# A nanobody against a bacterial peroxiredoxin

A leucine sits in a loop of the target, a glutathione-dependent peroxiredoxin from Gammaproteobacteria, with helices and further loops forming the site around it. The binder is a 119-residue nanobody. Nothing here is measured: the structures and outcomes all come from computational prediction.

Target: MLFAVPGAFTPTCSAKHLPGYVEHFEQFRKRGIEVLCTAVNDPFVMQAWGRSQLIPDGLHLLPDGNAELARALGLEIDASGSGMGLRSRRYALYADDAVVKALFVEEPGEFKVSAADYVLQHLPD

Starting nanobody: QVQLVESGGGLVQAGGSLRLSCAASGITSSITGMGWYRQAPGKERELVAGIYGRRSSIYYADSVKGRFTISRDNAKNTVYLQMNSLKPEDTAVYYCAAKTEERPTPLYWGQGTQVTVSS

Folding the sequences together gives this model.
């Protein structure tokens, strides 16, 4: 399970999105699902953000600092108006053996379909 | 602003038990989760146990699962770590941490309490 946030340290990411996956982490682990969080931030920013959160060791932070993953998925967004440059949209992606099985992409400014509880209810079997 | 005070550390024989306490004070309504980290000499700090949200969702590191129990007394704003079946490899400084909604640094730390497990 890979979920993406527009940026480390940003309000919704730090207050809701990441904490939701932390709170449900054991539910993913019981199903044999690895949990990864990605953002268009460099490895040093991602490490500092992880240290500012109470995250399980098994929840991995994946830096996408050059937006390579975001562009490959067509999910990049221009956040220059907020002074953030190129970022990713908010989404969650379920893959099994490197095959994408489900993709949950938020509409701009929304937070619902990529949340941990929503995804857990809507995962394909 | 949150202040955290740990207590309950000490020296114990292998197989023994200790109970750590962490009392929170200040603006405790901003706390969304609490946990215990430990750091052995020459090692990176690791999250041992965490308790999150109003539903008290709980995490344990694999190395302590089944031996350690985290609990919370909301009336006292206190989190406990009951450590049973202690091993020499549990020897470390144990730090209480509290996550708040504050930005950019939402995490508060206690000063640490030493736990030493003798063989």

Numbering is sequential along each chain, with no antibody scheme. The leucine is the target's L54, initially contacted by the nanobody's Y37, L47, Y52, K99 and L107. Each step mutates the working design, the best nanobody so far, and is compared with it.

## Step 1: L107T

With L107T in CDR3, predicted binding is greatly reduced. The leucine rests against the target's S52 and L54, whereas the threonine variant cannot be placed reliably. A shorter, more polar side chain probably covers L54 poorly.

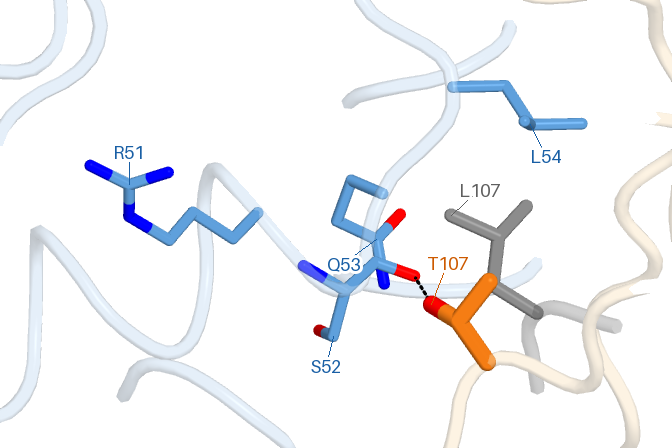
L107T beside target R51 to L54, with the old side chain gray, the new one orange and the target's residues blue. Only one of the repeated predictions is pictured each time, with dashes for its possible hydrogen bonds; the text counts only contacts that most of the models share.

## Step 2: Y59V

Y59V, in CDR2, ranks far worse. The tyrosine lies against the target's F25 and P56, good partners for an aromatic ring. Valine presumably cannot reach across them, and the docking becomes uncertain.

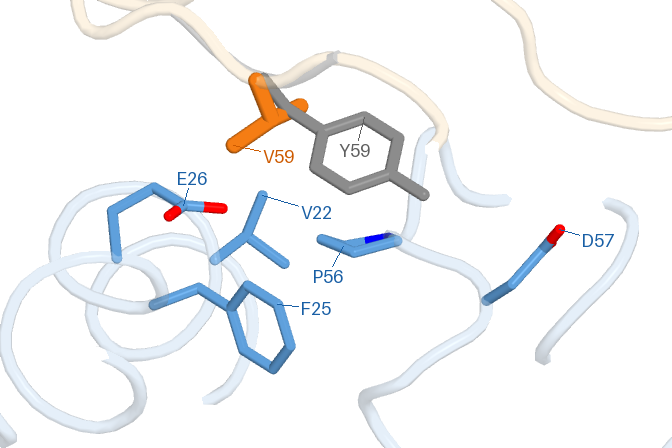
Y59V laid onto the earlier design's pose, near target F25, P56 and D57.

## Step 3: Y52I

Computed binding goes down with Y52I, also in CDR2. The tyrosine contacts the target's V22 and L54 and hydrogen-bonds to the L54 backbone. Isoleucine yields no dependable complex, suggesting that hydrophobicity alone is insufficient here.

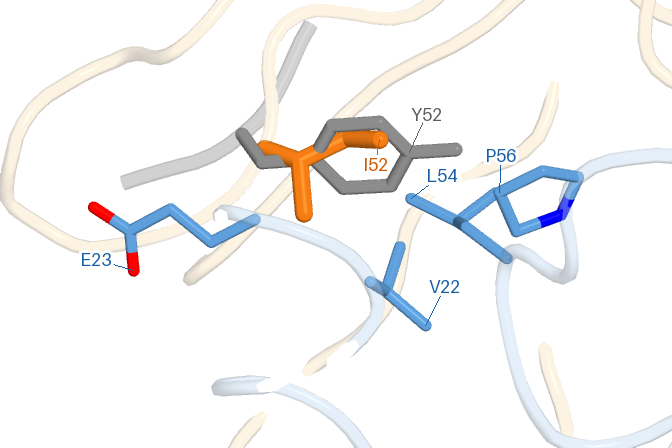
Y52I with target V22, E23, L54 and P56.

## Step 4: M34V

M34V, in CDR1, brings a predicted gain and joins the working design. Both side chains only graze the target's L54. Elsewhere, the nanobody's Y59 gains a hydrogen bond to the target's D57 backbone, and its E46 no longer sits near the like-charged D57, although L47 and P106 lose packing contacts. The benefit may be an indirect one, through how the nanobody settles.

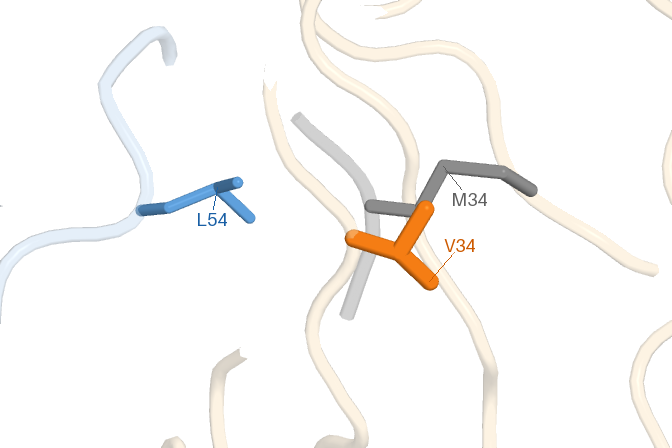
M34V beside target L54.

## Step 5: T105Y

T105Y, in CDR3, leaves predicted binding essentially unchanged and is not kept. The threonine has no consistent partner, while the tyrosine meets the target's P11, S14 and A15. The nanobody's K65 also forms a salt bridge with the target's E26. Extra contact need not mean a better design.

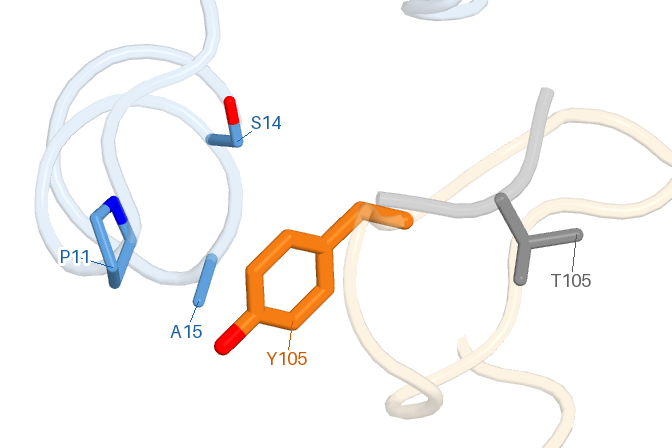
T105Y with target P11, S14 and A15.

## Step 6: R103F

R103F makes the nanobody far less likely to bind, by the model. This CDR3 arginine leans on the target's P11, and with phenylalanine no convincing arrangement emerges. A rigid, hydrophobic ring may fit this part of the loop poorly.

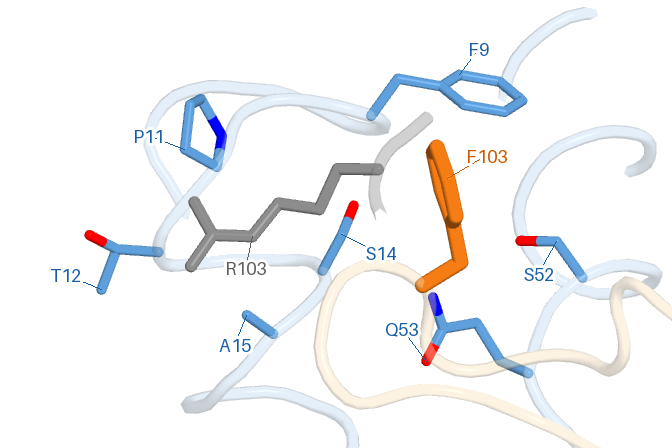
R103F laid onto the earlier design's pose, near target F9, P11, S14 and Q53.

## Step 7: S57I, Y59W and L107S

Together, S57I and Y59W in CDR2 and L107S in CDR3 cause a large predicted loss. The original residues contact, respectively, the target's E23, its F25, P56 and D57, and its S52 and L54. The variant has no trustworthy placement, and the damage cannot be assigned to one mutation.

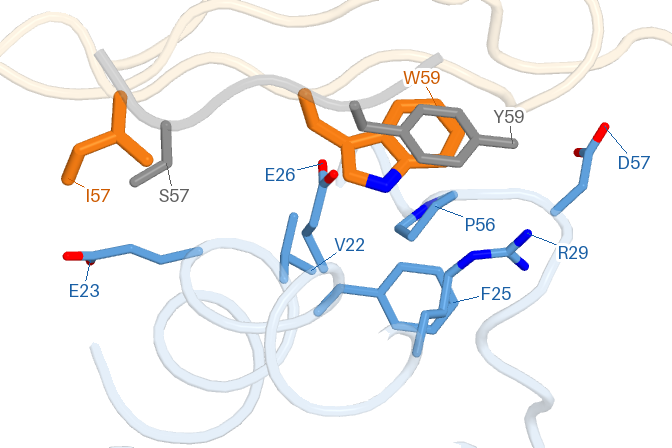
Y59W and S57I with target E23, F25, P56 and D57.

## Step 8: Y59G

Computed binding falls sharply with Y59G. Glycine removes the ring that covers the target's F25 and P56, along with the hydroxyl that could bond to the D57 backbone. As with valine, the docking is unresolved, which points to a need for the tyrosine side chain.

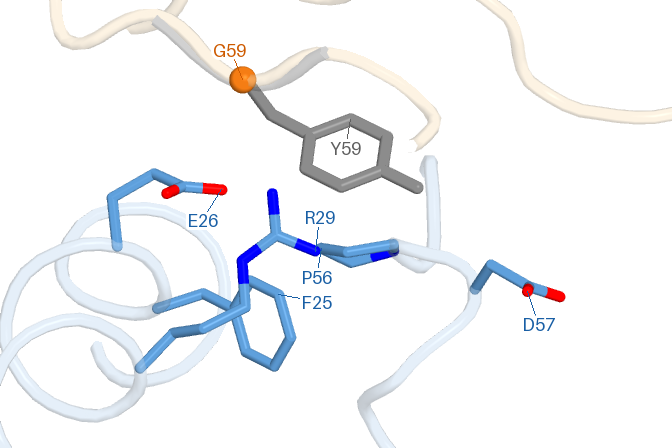
Y59G laid onto the earlier design's pose, near target F25, P56 and D57.

## Step 9: R55G

R55G, in CDR2, ranks worse. Neither residue touches the target consistently, so the contacts offer no explanation. Glycine might make the loop too flexible.

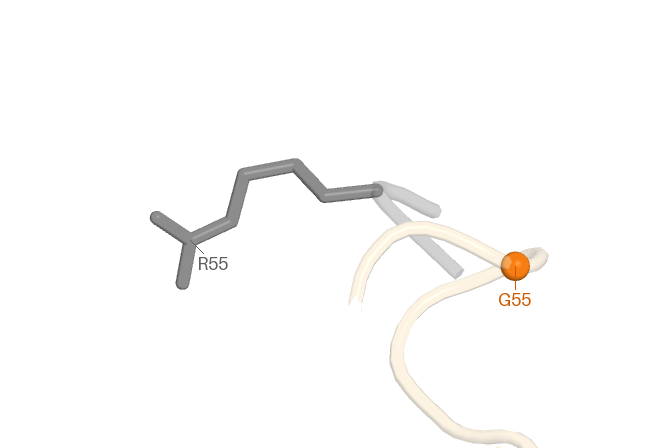
R55G, with the old binder laid onto the new pose and no target residue close enough to draw.

## Step 10: I58S

Predicted binding holds about level with I58S in CDR2, and the working design keeps isoleucine. Either residue merely brushes the target's E26, so the position seems peripheral. The salt bridge from the nanobody's K65 to E26 shows up again, without evident benefit.

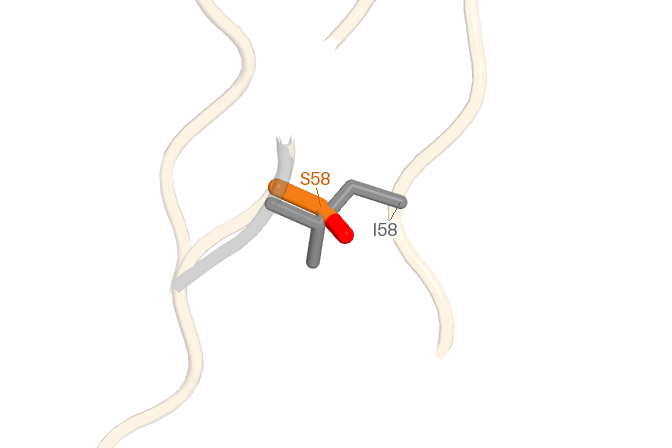
I58S, with no target residue close enough to draw.

## Step 11: T32Q, T105Y and P106E

Predicted binding is improved by T32Q in CDR1 with T105Y and P106E in CDR3, and all three are carried forward. Where neither threonine has a stable contact, Q32 hydrogen-bonds to the target's A15 backbone and touches P19, and Y105 spreads over F9, T10, P11 and S14. E106, like the proline, only skims S52.

The nanobody's P104 also gains contact with A15 and a backbone hydrogen bond to Q53. On the other flank, its S57 and Y59 lose packing against E23 and F25, and a salt bridge from its D62 to R29 is lost. Since T105Y alone is neutral, the gain appears to need one or both of the other mutations.

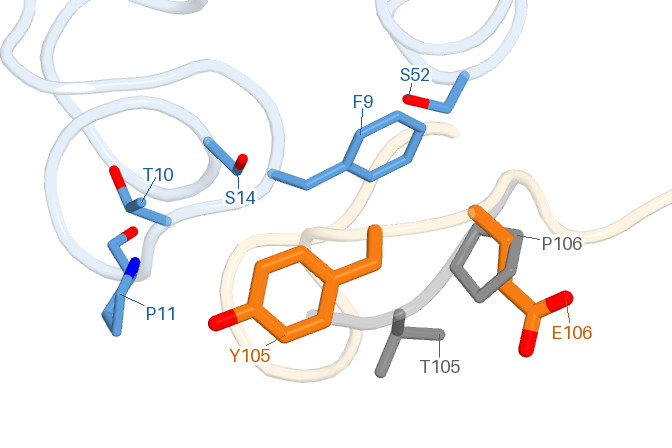
T105Y and P106E near target F9, T10, P11, S14 and S52, with the old binder laid onto the new pose.

## Step 12: S57H

S57H ranks about the same and is set aside. The CDR2 serine hydrogen-bonds to the target's E23 backbone, while histidine lies against E23 and Q27. The nanobody's Y59 regains F25, but its Q32 loses P19, and the exchanges seem to cancel.

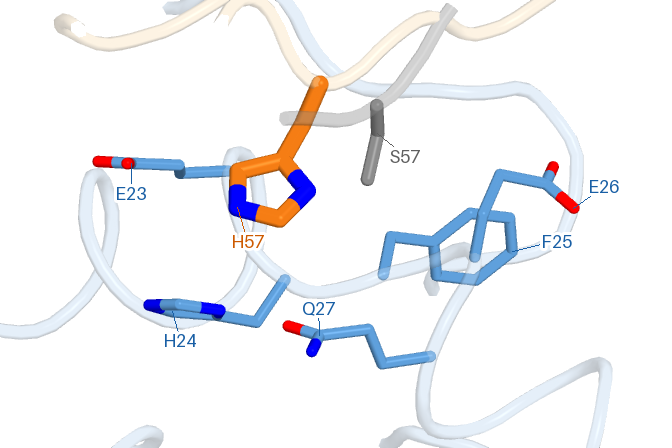
S57H beside target E23 to Q27.

## Step 13: L107Q

L107Q is a predicted loss. Glutamine keeps the leucine's contacts with the target's S52 and L54 and adds a hydrogen bond to the R51 backbone. The nanobody's L47 gains packing with L54, while its Y59 loses packing with D57. A polar amide is probably a poorer neighbour for L54, even with the extra bond.

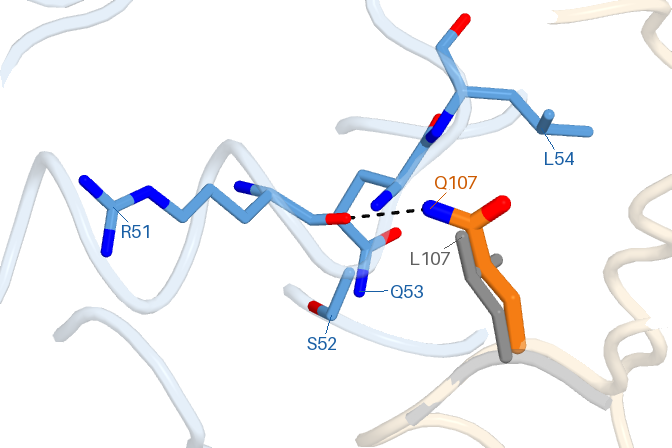
L107Q beside target R51 to L54.

## Step 14: G53F, A97V and L107R

Combining G53F in CDR2 with A97V and L107R in CDR3 ranks much worse. The nanobody's G53 and A97 only fringe the target's E23 and L54, respectively, while L107 sits against S52 and L54. No reliable complex is found. Added bulk or a charge beside L54 could be responsible, but the effects cannot be separated.

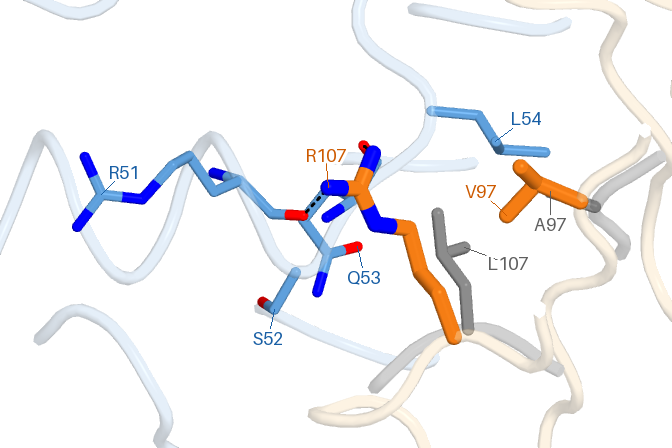
L107R and A97V beside target R51 to L54.

## Step 15: R103N

Computed binding goes up with R103N, which enters the working design. By now the CDR3 arginine has no lasting target contact, and asparagine makes none either. The nanobody's S57, Y59 and D62 recover their interactions with the target's E23, F25 and R29, while Q32 loses P19 and Y105 loses T10. A small polar residue may suit the loop's shape better than arginine or phenylalanine.

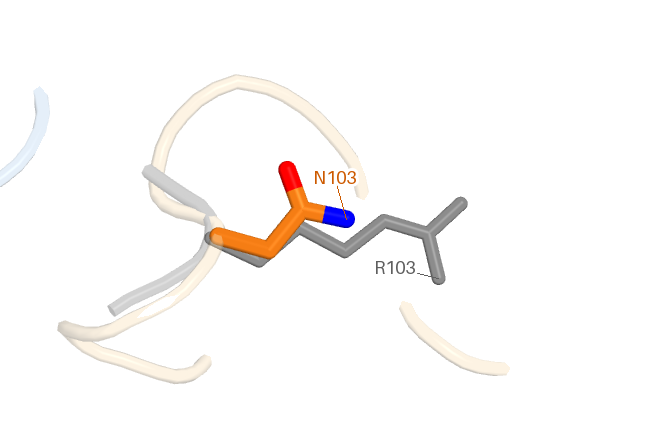
R103N, with no target residue close enough to draw.

## Step 16: Y52W

With Y52W, predicted binding is reduced. Tryptophan preserves the contacts with the target's V22, E23 and L54 but loses the hydrogen bond to the L54 backbone. Isoleucine also lacks a hydroxyl, so tyrosine's pairing of ring and hydroxyl is probably what suits this spot.

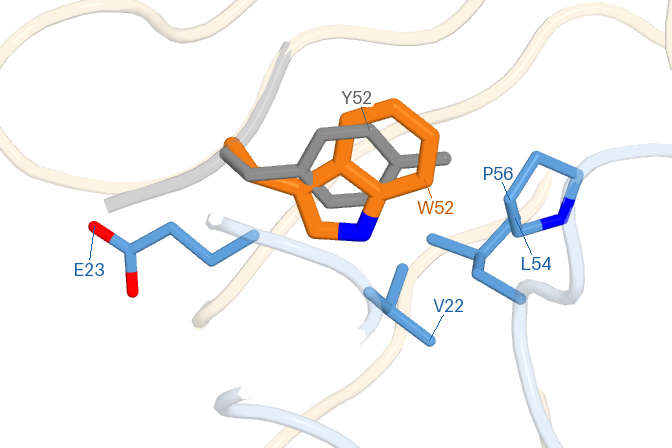
Y52W with target V22, E23, L54 and P56.

## The final design

The best design comes from step 15 and carries T32Q, M34V, R103N, T105Y and P106E. It ranks far better than the start, and its interface is predicted with confidence.

Final nanobody: QVQLVESGGGLVQAGGSLRLSCAASGITSSIQGVGWYRQAPGKERELVAGIYGRRSSIYYADSVKGRFTISRDNAKNTVYLQMNSLKPEDTAVYYCAAKTEENPYELYWGQGTQVTVSS

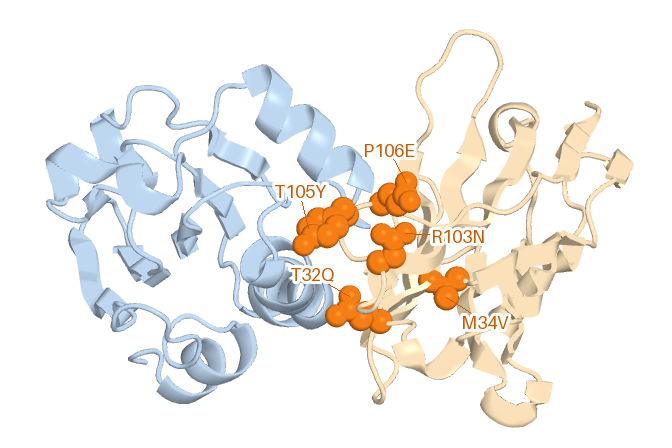
The final complex, with the target pale blue, the nanobody pale orange and side chains that differ from the start as orange spheres.

## What this target wants

The predictions favor enclosing the target's L54 with the nanobody's Y37, Y52, K99 and L107. Position 107 does best as a hydrophobic leucine. Tyrosine is preferred at 52 and 59, where it combines packing, against V22 and L54 or F25 and P56, with a hydrogen bond to the target backbone.

Around this core, the nanobody's Q32, K99 and P104 hydrogen-bond to the target's A15, S14 and Q53, and Y105 covers F9 and P11. Its D62 and E101 pair with the target's R29 and K16. None of these is shown to help by itself. Valine at 34 and asparagine at 103 are each favored despite little or no direct contact, while 57 and 58 tolerate the single mutations tried.

The predictions argue against polar residues at 107, replacing the tyrosines at 52 or 59, phenylalanine at 103 and glycine at 55.